# Shaping a minibinder against BglII

BglII is a bacterial restriction endonuclease, an enzyme that cuts DNA at a specific sequence. The site considered here spans a group of its helices and the neighbouring strands and loops.

Target sequence: MKIDAIYSFNNGNSVIKESYSNELNEILSAIKSIDASKFKTKISKEKTSLGKMLYSPVALNKELKKILNPLGWKELKHEAIYSSDNPDISDTLAHREMDFVKNEVGVEVQFGKYAFMAYDICSKMPIFKNKGYIEVGIEIVPMKAFAKYMSTGVSYYEQITWDLENRGVSNLDIPVIVIGIDAD

The starting design was a helical minibinder of 89 residues: MSDEEDEEEYEQLLNAMLAQVLYQFANKIDPEFRKYADKILEAIKNGASKEKIRKALSELIDYLENKPSDSEIQVLLMMVKYFREMLGR

Co-folded model of the target and the binder:
Amino acid sequence: MKIDAIYSFNNGNSVIKESYSNELNEILSAIKSIDASKFKTKISKEKTSLGKMLYSPVALNKELKKILNPLGWKELKHEAIYSSDNPDISDTLAHREMDFVKNEVGVEVQFGKYAFMAYDICSKMPIFKNKGYIEVGIEIVPMKAFAKYMSTGVSYYEQITWDLENRGVSNLDIPVIVIGIDAD
Amino acid sequence: MSDEEDEEEYEQLLNAMLAQVLYQFANKIDPEFRKYADKILEAIKNGASKEKIRKALSELIDYLENKPSDSEIQVLLMMVKYFREMLGR
């Protein structure tokens, strides 16, 4: 796979360049080492693309895990009890999982719907930084051209980066880079 | 997996994520926001339909859009709009 674009959100590039360049290089090298054509194995059942060969997000995620786990990248779980000031809402045990964490760098690989990309950047990554697990986030997403060969609901780099640029940075946001990937 | 099982799991995940965003902001806006947030949280707890949750989200969005500009309100507004859109598909 190739790296087509990188978007810096809330000084994400500056934080990585200063302290986490080795971690970024491991992520970029892992992406570049994958031949996406080996994972174009899903047959579309959608009427608009019936019989079209699609990339398997599950297979791509498994291949990234195979490469990154031996390098010390690990899934990190966070458990919390959520309490509300509203007496009608009971306490809830909640779980959050970051796909890959190493040396305070959090990575999400997102071939899913737009709400998941927004949740990763705007909620999950800030929670993990506030808990001291990460200092910077990396969101790996497909380019629009690559997402075209995935399920119809898959969101893409050009959409999330446009929205982040137009929304701007809030006091809740953390440093993040968004990496747009494509097939070779 | 069946399309019905995938769709049900997806809706449950969206509702859980929405509940946590609302909880995260519960004390950061104002007491009127909590009224809208609590309506949505109660609907999720009681297993309300996605249509009922979307209607409650629309009421919250209308309320938030009428507030003065604030960076926290803009983040919340962006996120709840995405959840409403995803629940409408």

All structures and binding outcomes described here are computed predictions, with no laboratory measurements behind them. In each round, a script mutated the working design, meaning the best one so far, and the variant was compared with it. Mutations always refer to the binder.

## Helix 1 and its neighbours

Round 1 combined Met17Ala and Phe25Leu in helix 1. The starting design had no reliable placement on the target, so neither residue had assignable contacts. The variant underperformed in silico and was dropped. It too lacked a settled pose, leaving no structural explanation.

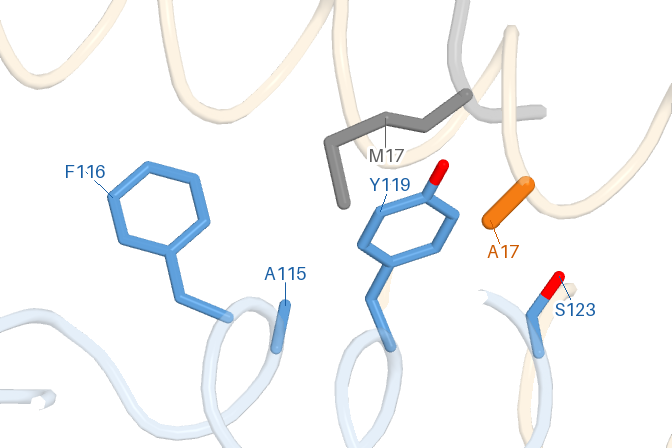
Met17Ala, with the old side chain in gray, the new one in orange, and target Ala115, Phe116, Tyr119 and Ser123 in blue. The close-ups each come from a single predicted structure, whose polar contacts are dashed; the text goes by what most predictions agree on, which may be fewer bonds.

Round 2 tried Arg34Lys in helix 2, where the arginine's partners were likewise unknown. Predicted binding was about the same, and the starting design stayed. The swap preserved the positive charge, and the pose remained uncertain.

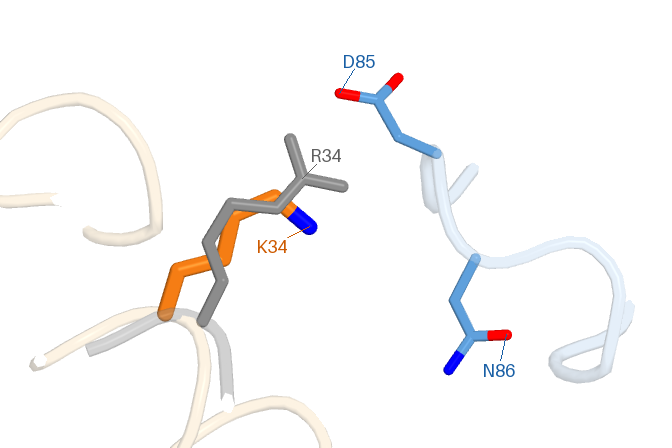
Arg34Lys with target Asp85 and Asn86.

Round 3 paired Gln20Lys in helix 1 with Val75Ile in helix 4, again without dependable contacts to start from. The result was expected to be a weaker binder and was set aside. With the placement unresolved, neither the added charge nor the added bulk could be blamed.

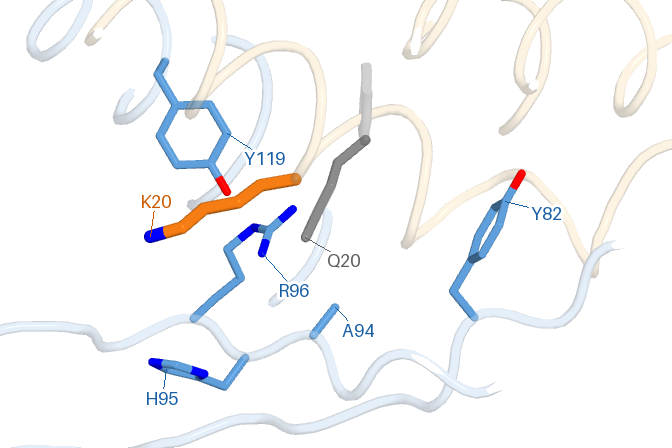
Gln20Lys with target Tyr82, Arg96 and Tyr119.

Round 4 made a single change in helix 1 of the still unplaced binder, Phe25Met. It underperformed in silico, so phenylalanine stayed. A flexible chain may have been a poor substitute for the aromatic ring, though no trustworthy pose showed why.

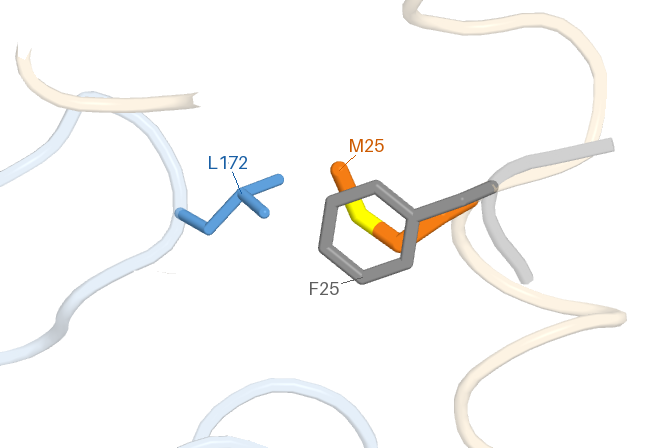
Phe25Met with target Leu172.

## Helices 1 and 4 and the target's helices

Round 5 introduced Gln24His in helix 1 and Met86Tyr in helix 4, replacing two flexible residues of unknown contacts with rings. Weaker binding was predicted, and both mutations were discarded. Once more, the complex was too uncertain to suggest a cause.

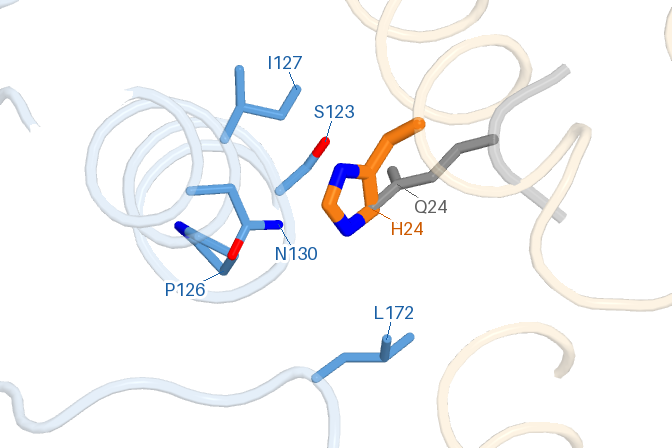
Gln24His with target Ser123, Pro126, Ile127, Asn130 and Leu172.

Round 6 tested Tyr82Ala in helix 4, where the binder's tyrosine had no established partners. This variant outperformed the start by a wide margin in silico and became the working design. The binder now had a confident placement, with its Ala82 nestled against target Tyr114 and Ala115. The tyrosine had probably been too large for that space, whereas a methyl group let the helix lie close. Removing atoms can help when one bulky residue holds two surfaces apart.

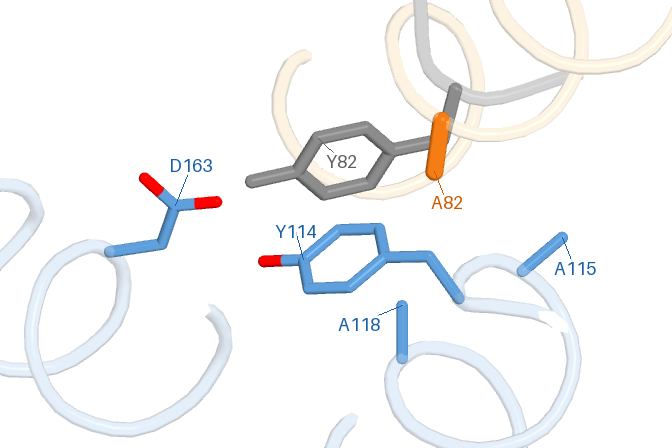
Binder mutation Tyr82Ala with target Tyr114, Ala115, Ala118 and Asp163.

Round 7 made Met17Gln in helix 1, where methionine rested against target Phe116 and Tyr119. The variant was expected to be a stronger binder and was carried forward. Glutamine touched the same two rings, so the contacts did not explain the gain. Perhaps its similar length and polar tip suited a partly exposed position.

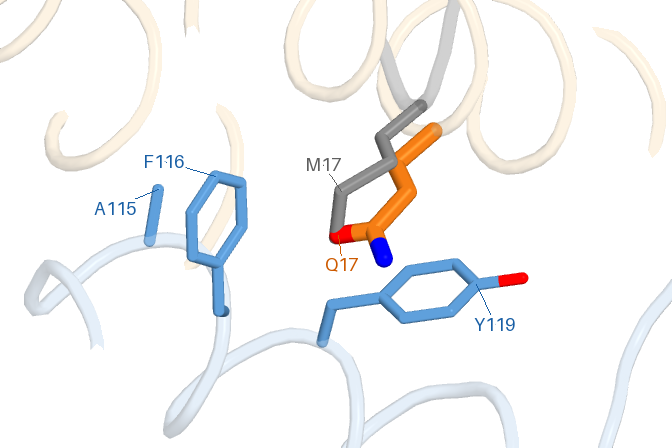
Met17Gln with target Ala115, Phe116 and Tyr119.

## Across the target's loops, strands and helices

Round 8 combined Asp3Glu with Phe25Leu. Asp3, in the binder's opening loop, hydrogen-bonded to the backbone of target Glu46 despite their like charges, while Phe25 lay against target Leu172. The pair underperformed badly in silico and was rejected. The binder no longer had a dependable pose. Given round 4, losing the ring was a plausible cause, although Asp3Glu could have contributed.

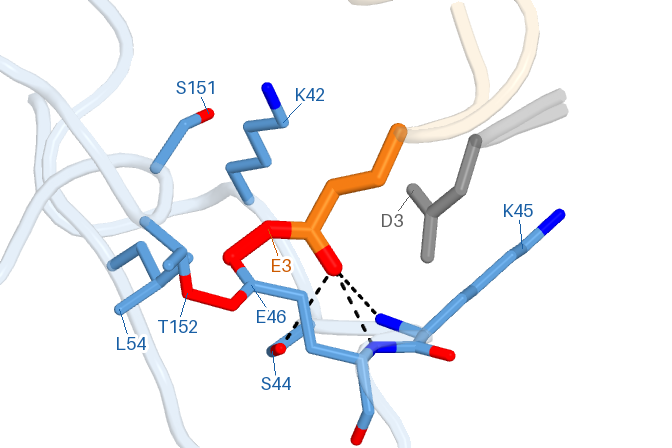
Asp3Glu with target residues including Lys42, Ser44, Lys45 and Glu46.

Round 9 brought Tyr23His and Gln24Glu to helix 1 and Met78Trp to helix 4. Tyr23 had touched target Tyr82, Ser83 and Thr92, hydrogen-bonding to the last. Gln24 had hydrogen-bonded to target Ser123, and Met78 had sat among target Cys122, Leu164 and Arg167.

A much weaker binder was predicted, and the working design stood. His23 retained only target Tyr82, and Glu24 traded its hydrogen bond for contact with target Ile127. Trp78 reached further, even hydrogen-bonding to target Tyr114, but binder Gln74 and Met79 lost contact with target Arg167 and Ala118, respectively. The indole may have wedged helix 4 out of position, or the lost helix 1 hydrogen bonds may have mattered more.

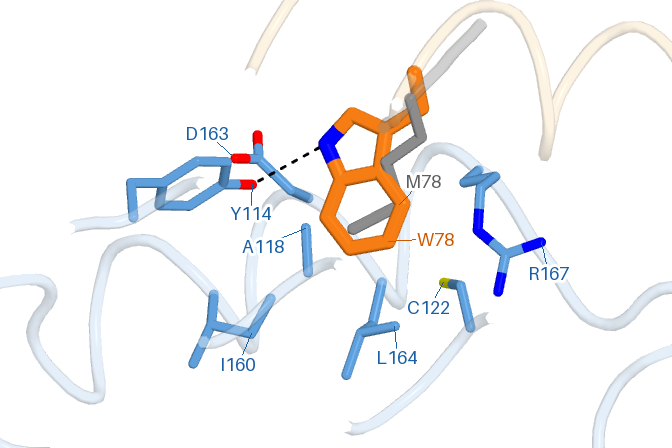
Met78Trp with target Tyr114, Ala118, Cys122, Ile160, Asp163, Leu164 and Arg167.

Round 10 joined Leu13Tyr in helix 1 to Arg34Met and Lys45Arg in helix 2. Leu13 had leaned on target Phe116, Arg34 had formed a salt bridge with target Asp85, and Lys45 had hydrogen-bonded to target Ser90. In silico, the variant greatly underperformed and was dropped. Tyr13 still met target Phe116 and Arg45 bonded to the backbone of target Ser90, but Met34 merely grazed target Ser84. The lost salt bridge was a doubtful explanation by itself, since the larger residues at 13 and 45 may also have fitted poorly.

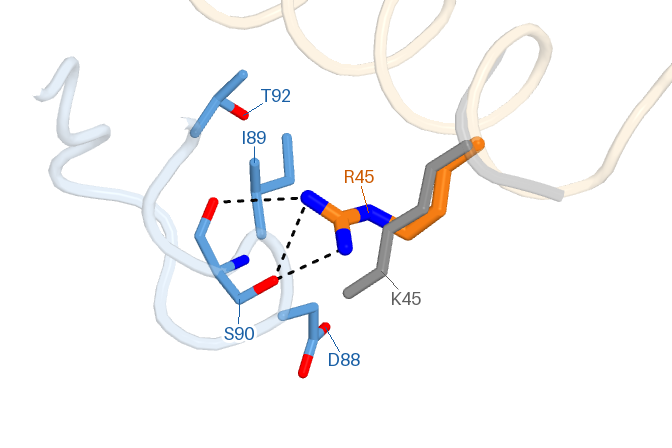
Lys45Arg with target Asp88, Ile89, Ser90 and Thr92.

## Around the target's arginines and lysines

Round 11 tried Met1His at the binder's N-terminus and Gln20Asp in helix 1. Met1 had no consistent partner. Gln20 touched target Tyr82, Ala94 and Arg96, and hydrogen-bonded to target Tyr119 and the backbone of target His95.

The pair outperformed the working design in silico, and both were kept. Asp20 formed a salt bridge with target Arg96 and hydrogen bonds with target Tyr82 and Tyr119, while His1 only brushed target Asn61. Binder Met78 also gained contact with target Asp163. A carboxylate suits an arginine flanked by hydroxyl groups, making Asp20 the likelier contributor, though it was not tested alone.

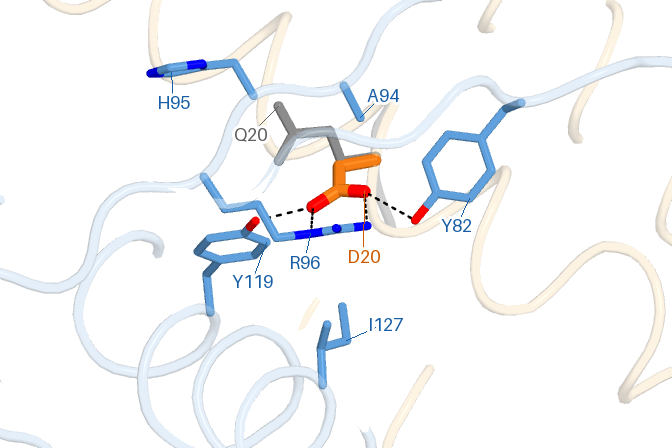
Gln20Asp with target Tyr82, Ala94, His95, Arg96 and Tyr119.

Round 12 combined Asp38Asn in helix 2, Met86Phe in helix 4 and Arg89Glu at the C-terminus. Asp38 had rested on target Ile89 and Met86 on target Lys113, Ala115 and Phe116, while Arg89 made no lasting contact.

Expected to be a stronger binder, this variant became the working design. Asn38 kept the same neighbour, Phe86 lay against target Lys113, and Glu89 formed a salt bridge with that lysine. Binder Leu14 also took over from Gln17 against target Phe116. Reversing the terminal charge plausibly helped, but its share could not be separated from the other changes.

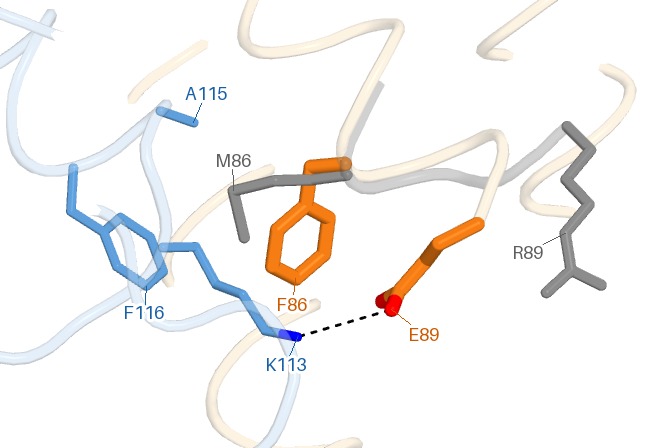
Met86Phe and Arg89Glu with target Lys113, Ala115 and Phe116.

Round 13 revisited Arg34Lys, alongside Gln74Ala in helix 4. Arg34 by then only skimmed target Asp85, and Gln74 lay against target Arg167. Predicted binding was essentially unchanged, so neither was adopted. Lys34 made a salt bridge with the aspartate and Ala74 still touched the arginine, while binder Asp20 lost its packing against target Tyr82. Either small effects cancelled or both positions were tolerant.

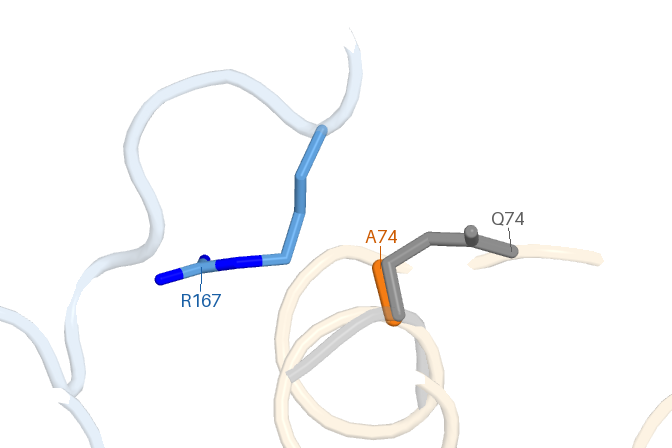
Gln74Ala with target Arg167.

## The N-terminus and the length of helix 1

Round 14 paired His1Arg with Phe25Leu. His1 had made glancing contact with target Lys45, and Phe25 still rested on target Leu172. The variant was expected to bind far more weakly and was discarded. Arg1 found no steady partner, Leu25 hardly reached target Leu172, and binder Met79 lost target Ser123, although Gln17 regained target Phe116. Every replacement of Phe25 had accompanied a decline, suggesting that its ring supplied reach or structural support that leucine and methionine lacked.

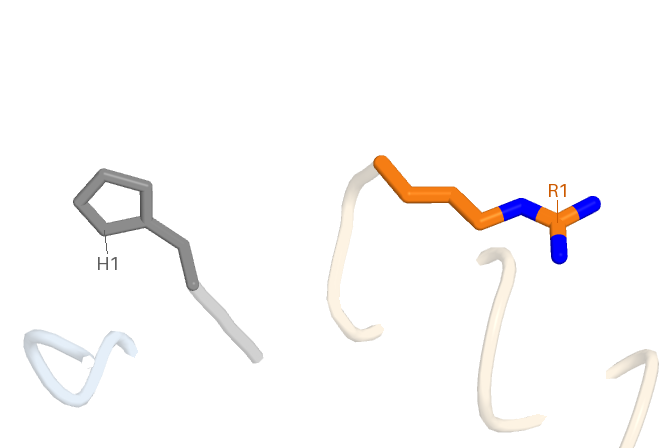
His1Arg, with the old binder laid onto the new pose and no target residue close enough to draw.

Round 15 made Tyr10Glu and Ala19Met, both in helix 1. Tyr10 had touched target Phe116, whereas Ala19 had no regular contact. Together they outperformed the working design in silico and were carried forward. Glu10 stayed against target Phe116 and added a salt bridge to target Lys113, and Met19 reached target Thr92. Binder Glu42 and Lys45 gained contacts with target Ile89 and the Asp91 backbone, respectively, though Asp20 let go of target Tyr82. Charge pairing, added packing or both could account for the gain.

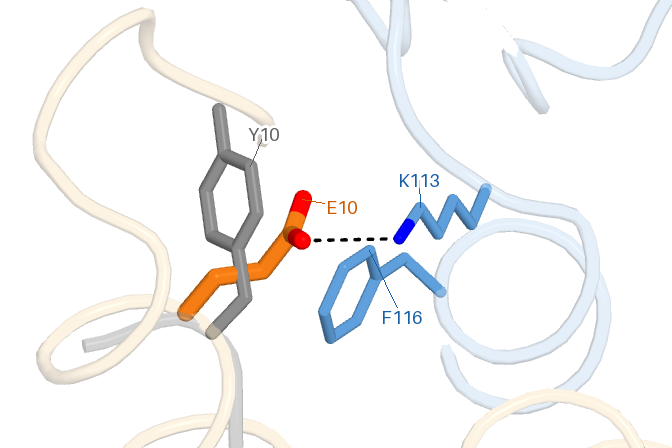
Tyr10Glu with target Lys113 and Phe116.

Round 16 tested Tyr23His with Phe83Leu in helix 4. Tyr23 contacted target Tyr82, Ser84 and Thr92, and Phe83 contacted target Ala115 and Tyr119. This combination underperformed in silico and was not kept. His23 preserved the hydrogen bond to target Thr92 but lost Ser84, and Leu83 scarcely met target Ala115. Binder Leu14, Glu72 and Met79 lost contacts too. The smaller side chains probably filled the interface less well, though either could have been responsible.

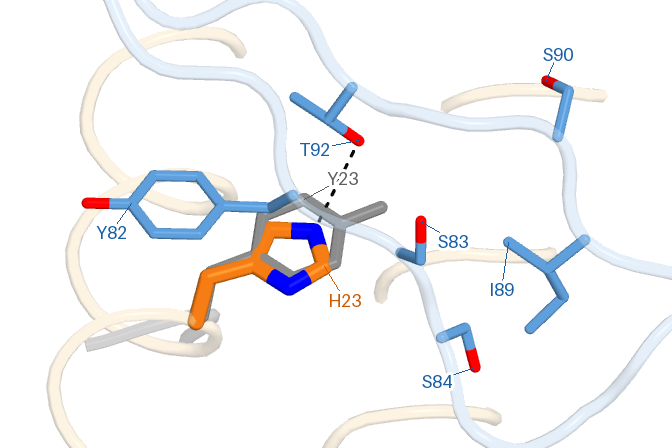
Tyr23His with target residues including Tyr82, Ser84 and Thr92.

## Polar contacts across the site

Round 17 combined Asp20Thr, Gln24Glu and Arg34Glu. Asp20 and Arg34 held salt bridges with target Arg96 and Asp85, respectively, and Gln24 hydrogen-bonded to target Ser123. The variant came out about level in silico, leaving the working design in place.

Both salt bridges had gone, and Glu34 had no stable contact. However, Thr20 sat against target Tyr82 and Tyr119, Glu24 hydrogen-bonded to target Tyr82, and binder Glu42 bonded to target Asn86, albeit near the like charge of target Asp88. New contacts may have offset the losses, or the bridges may have been worth little, as is common where water competes for charged groups.

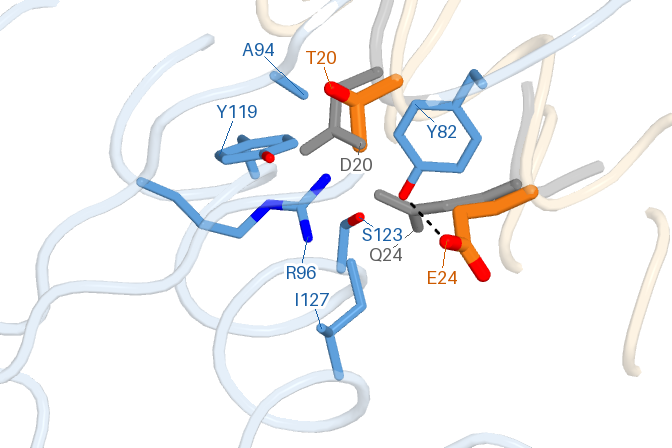
Asp20Thr and Gln24Glu with target Tyr82, Arg96, Tyr119, Ser123 and Ile127.

Round 18 tried Gln74Arg in helix 4, where glutamine lay alongside target Arg167. Expected binding hardly moved, and glutamine was retained. Arg74 kept that contact and added a hydrogen bond to the same residue's backbone, while binder Glu72 lost its bond to target Asn171. With alanine also tolerated in round 13, side-chain identity seemed to matter little here.

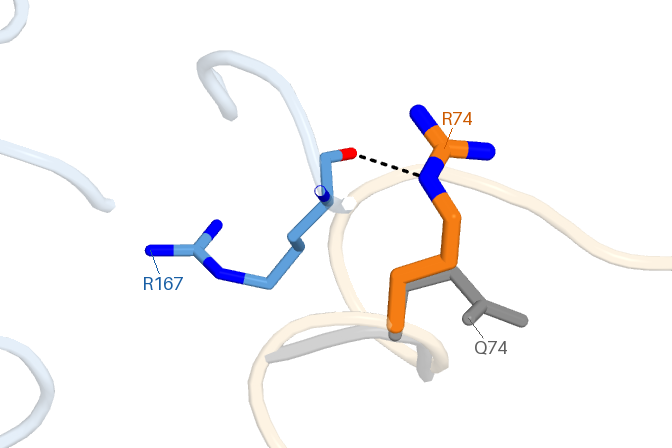
Gln74Arg with target Arg167.

## The whole interface

The best design was the one from round 15, carrying Met1His, Tyr10Glu, Met17Gln, Ala19Met, Gln20Asp, Asp38Asn, Tyr82Ala, Met86Phe and Arg89Glu. It had a confidently modelled interface and was expected to be a far stronger binder than the start.

Its sequence: HSDEEDEEEEEQLLNAQLMDVLYQFANKIDPEFRKYANKILEAIKNGASKEKIRKALSELIDYLENKPSDSEIQVLLMMVKAFREFLGE

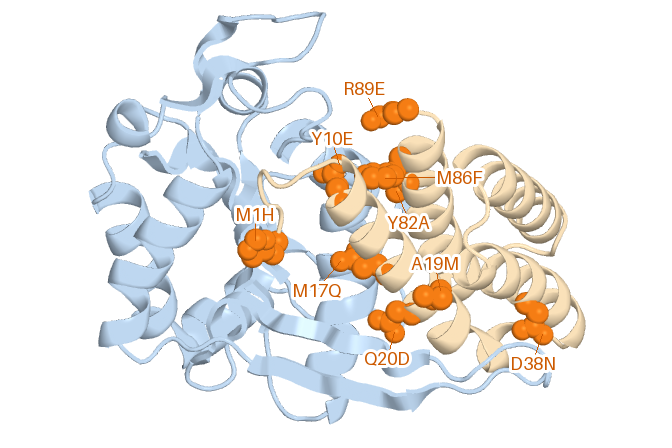
The final complex, with the target in pale blue, the binder in pale orange and side chains that differ from the start as orange spheres.

Above all, the predictions favored a small residue at binder position 82, against target Tyr114 and Ala115. Around it, hydrophobic Met78, Met79, Phe83 and Phe86 on the binder covered the target's helices. On helix 1, they favored glutamine at 17 beside target Phe116 and Tyr119, phenylalanine at 25 against target Leu172 and, less certainly, tyrosine at 23 against target Tyr82 and Thr92.

The favored combinations also placed acidic residues at binder positions 10 and 89 near target Lys113, and methionine at 19 against target Thr92. Binder Asn38 and Lys45 supplied hydrogen bonds to the target stretch from Ser84 to Thr92. Aspartate at 20 complemented target Arg96, although threonine was tolerated in one combination, and positions 34 and 74 appeared permissive.

The predictions argued against tyrosine at binder position 82 and against replacing Phe25 with leucine or methionine. With less certainty, since they were tested only in groups, they also disfavored histidine at 23, tryptophan at 78, leucine at 83 and larger residues at 13 and 45. Overall, they favored side chains sized to the available space, and an extra hydrogen bond or salt bridge did not by itself ensure stronger predicted binding.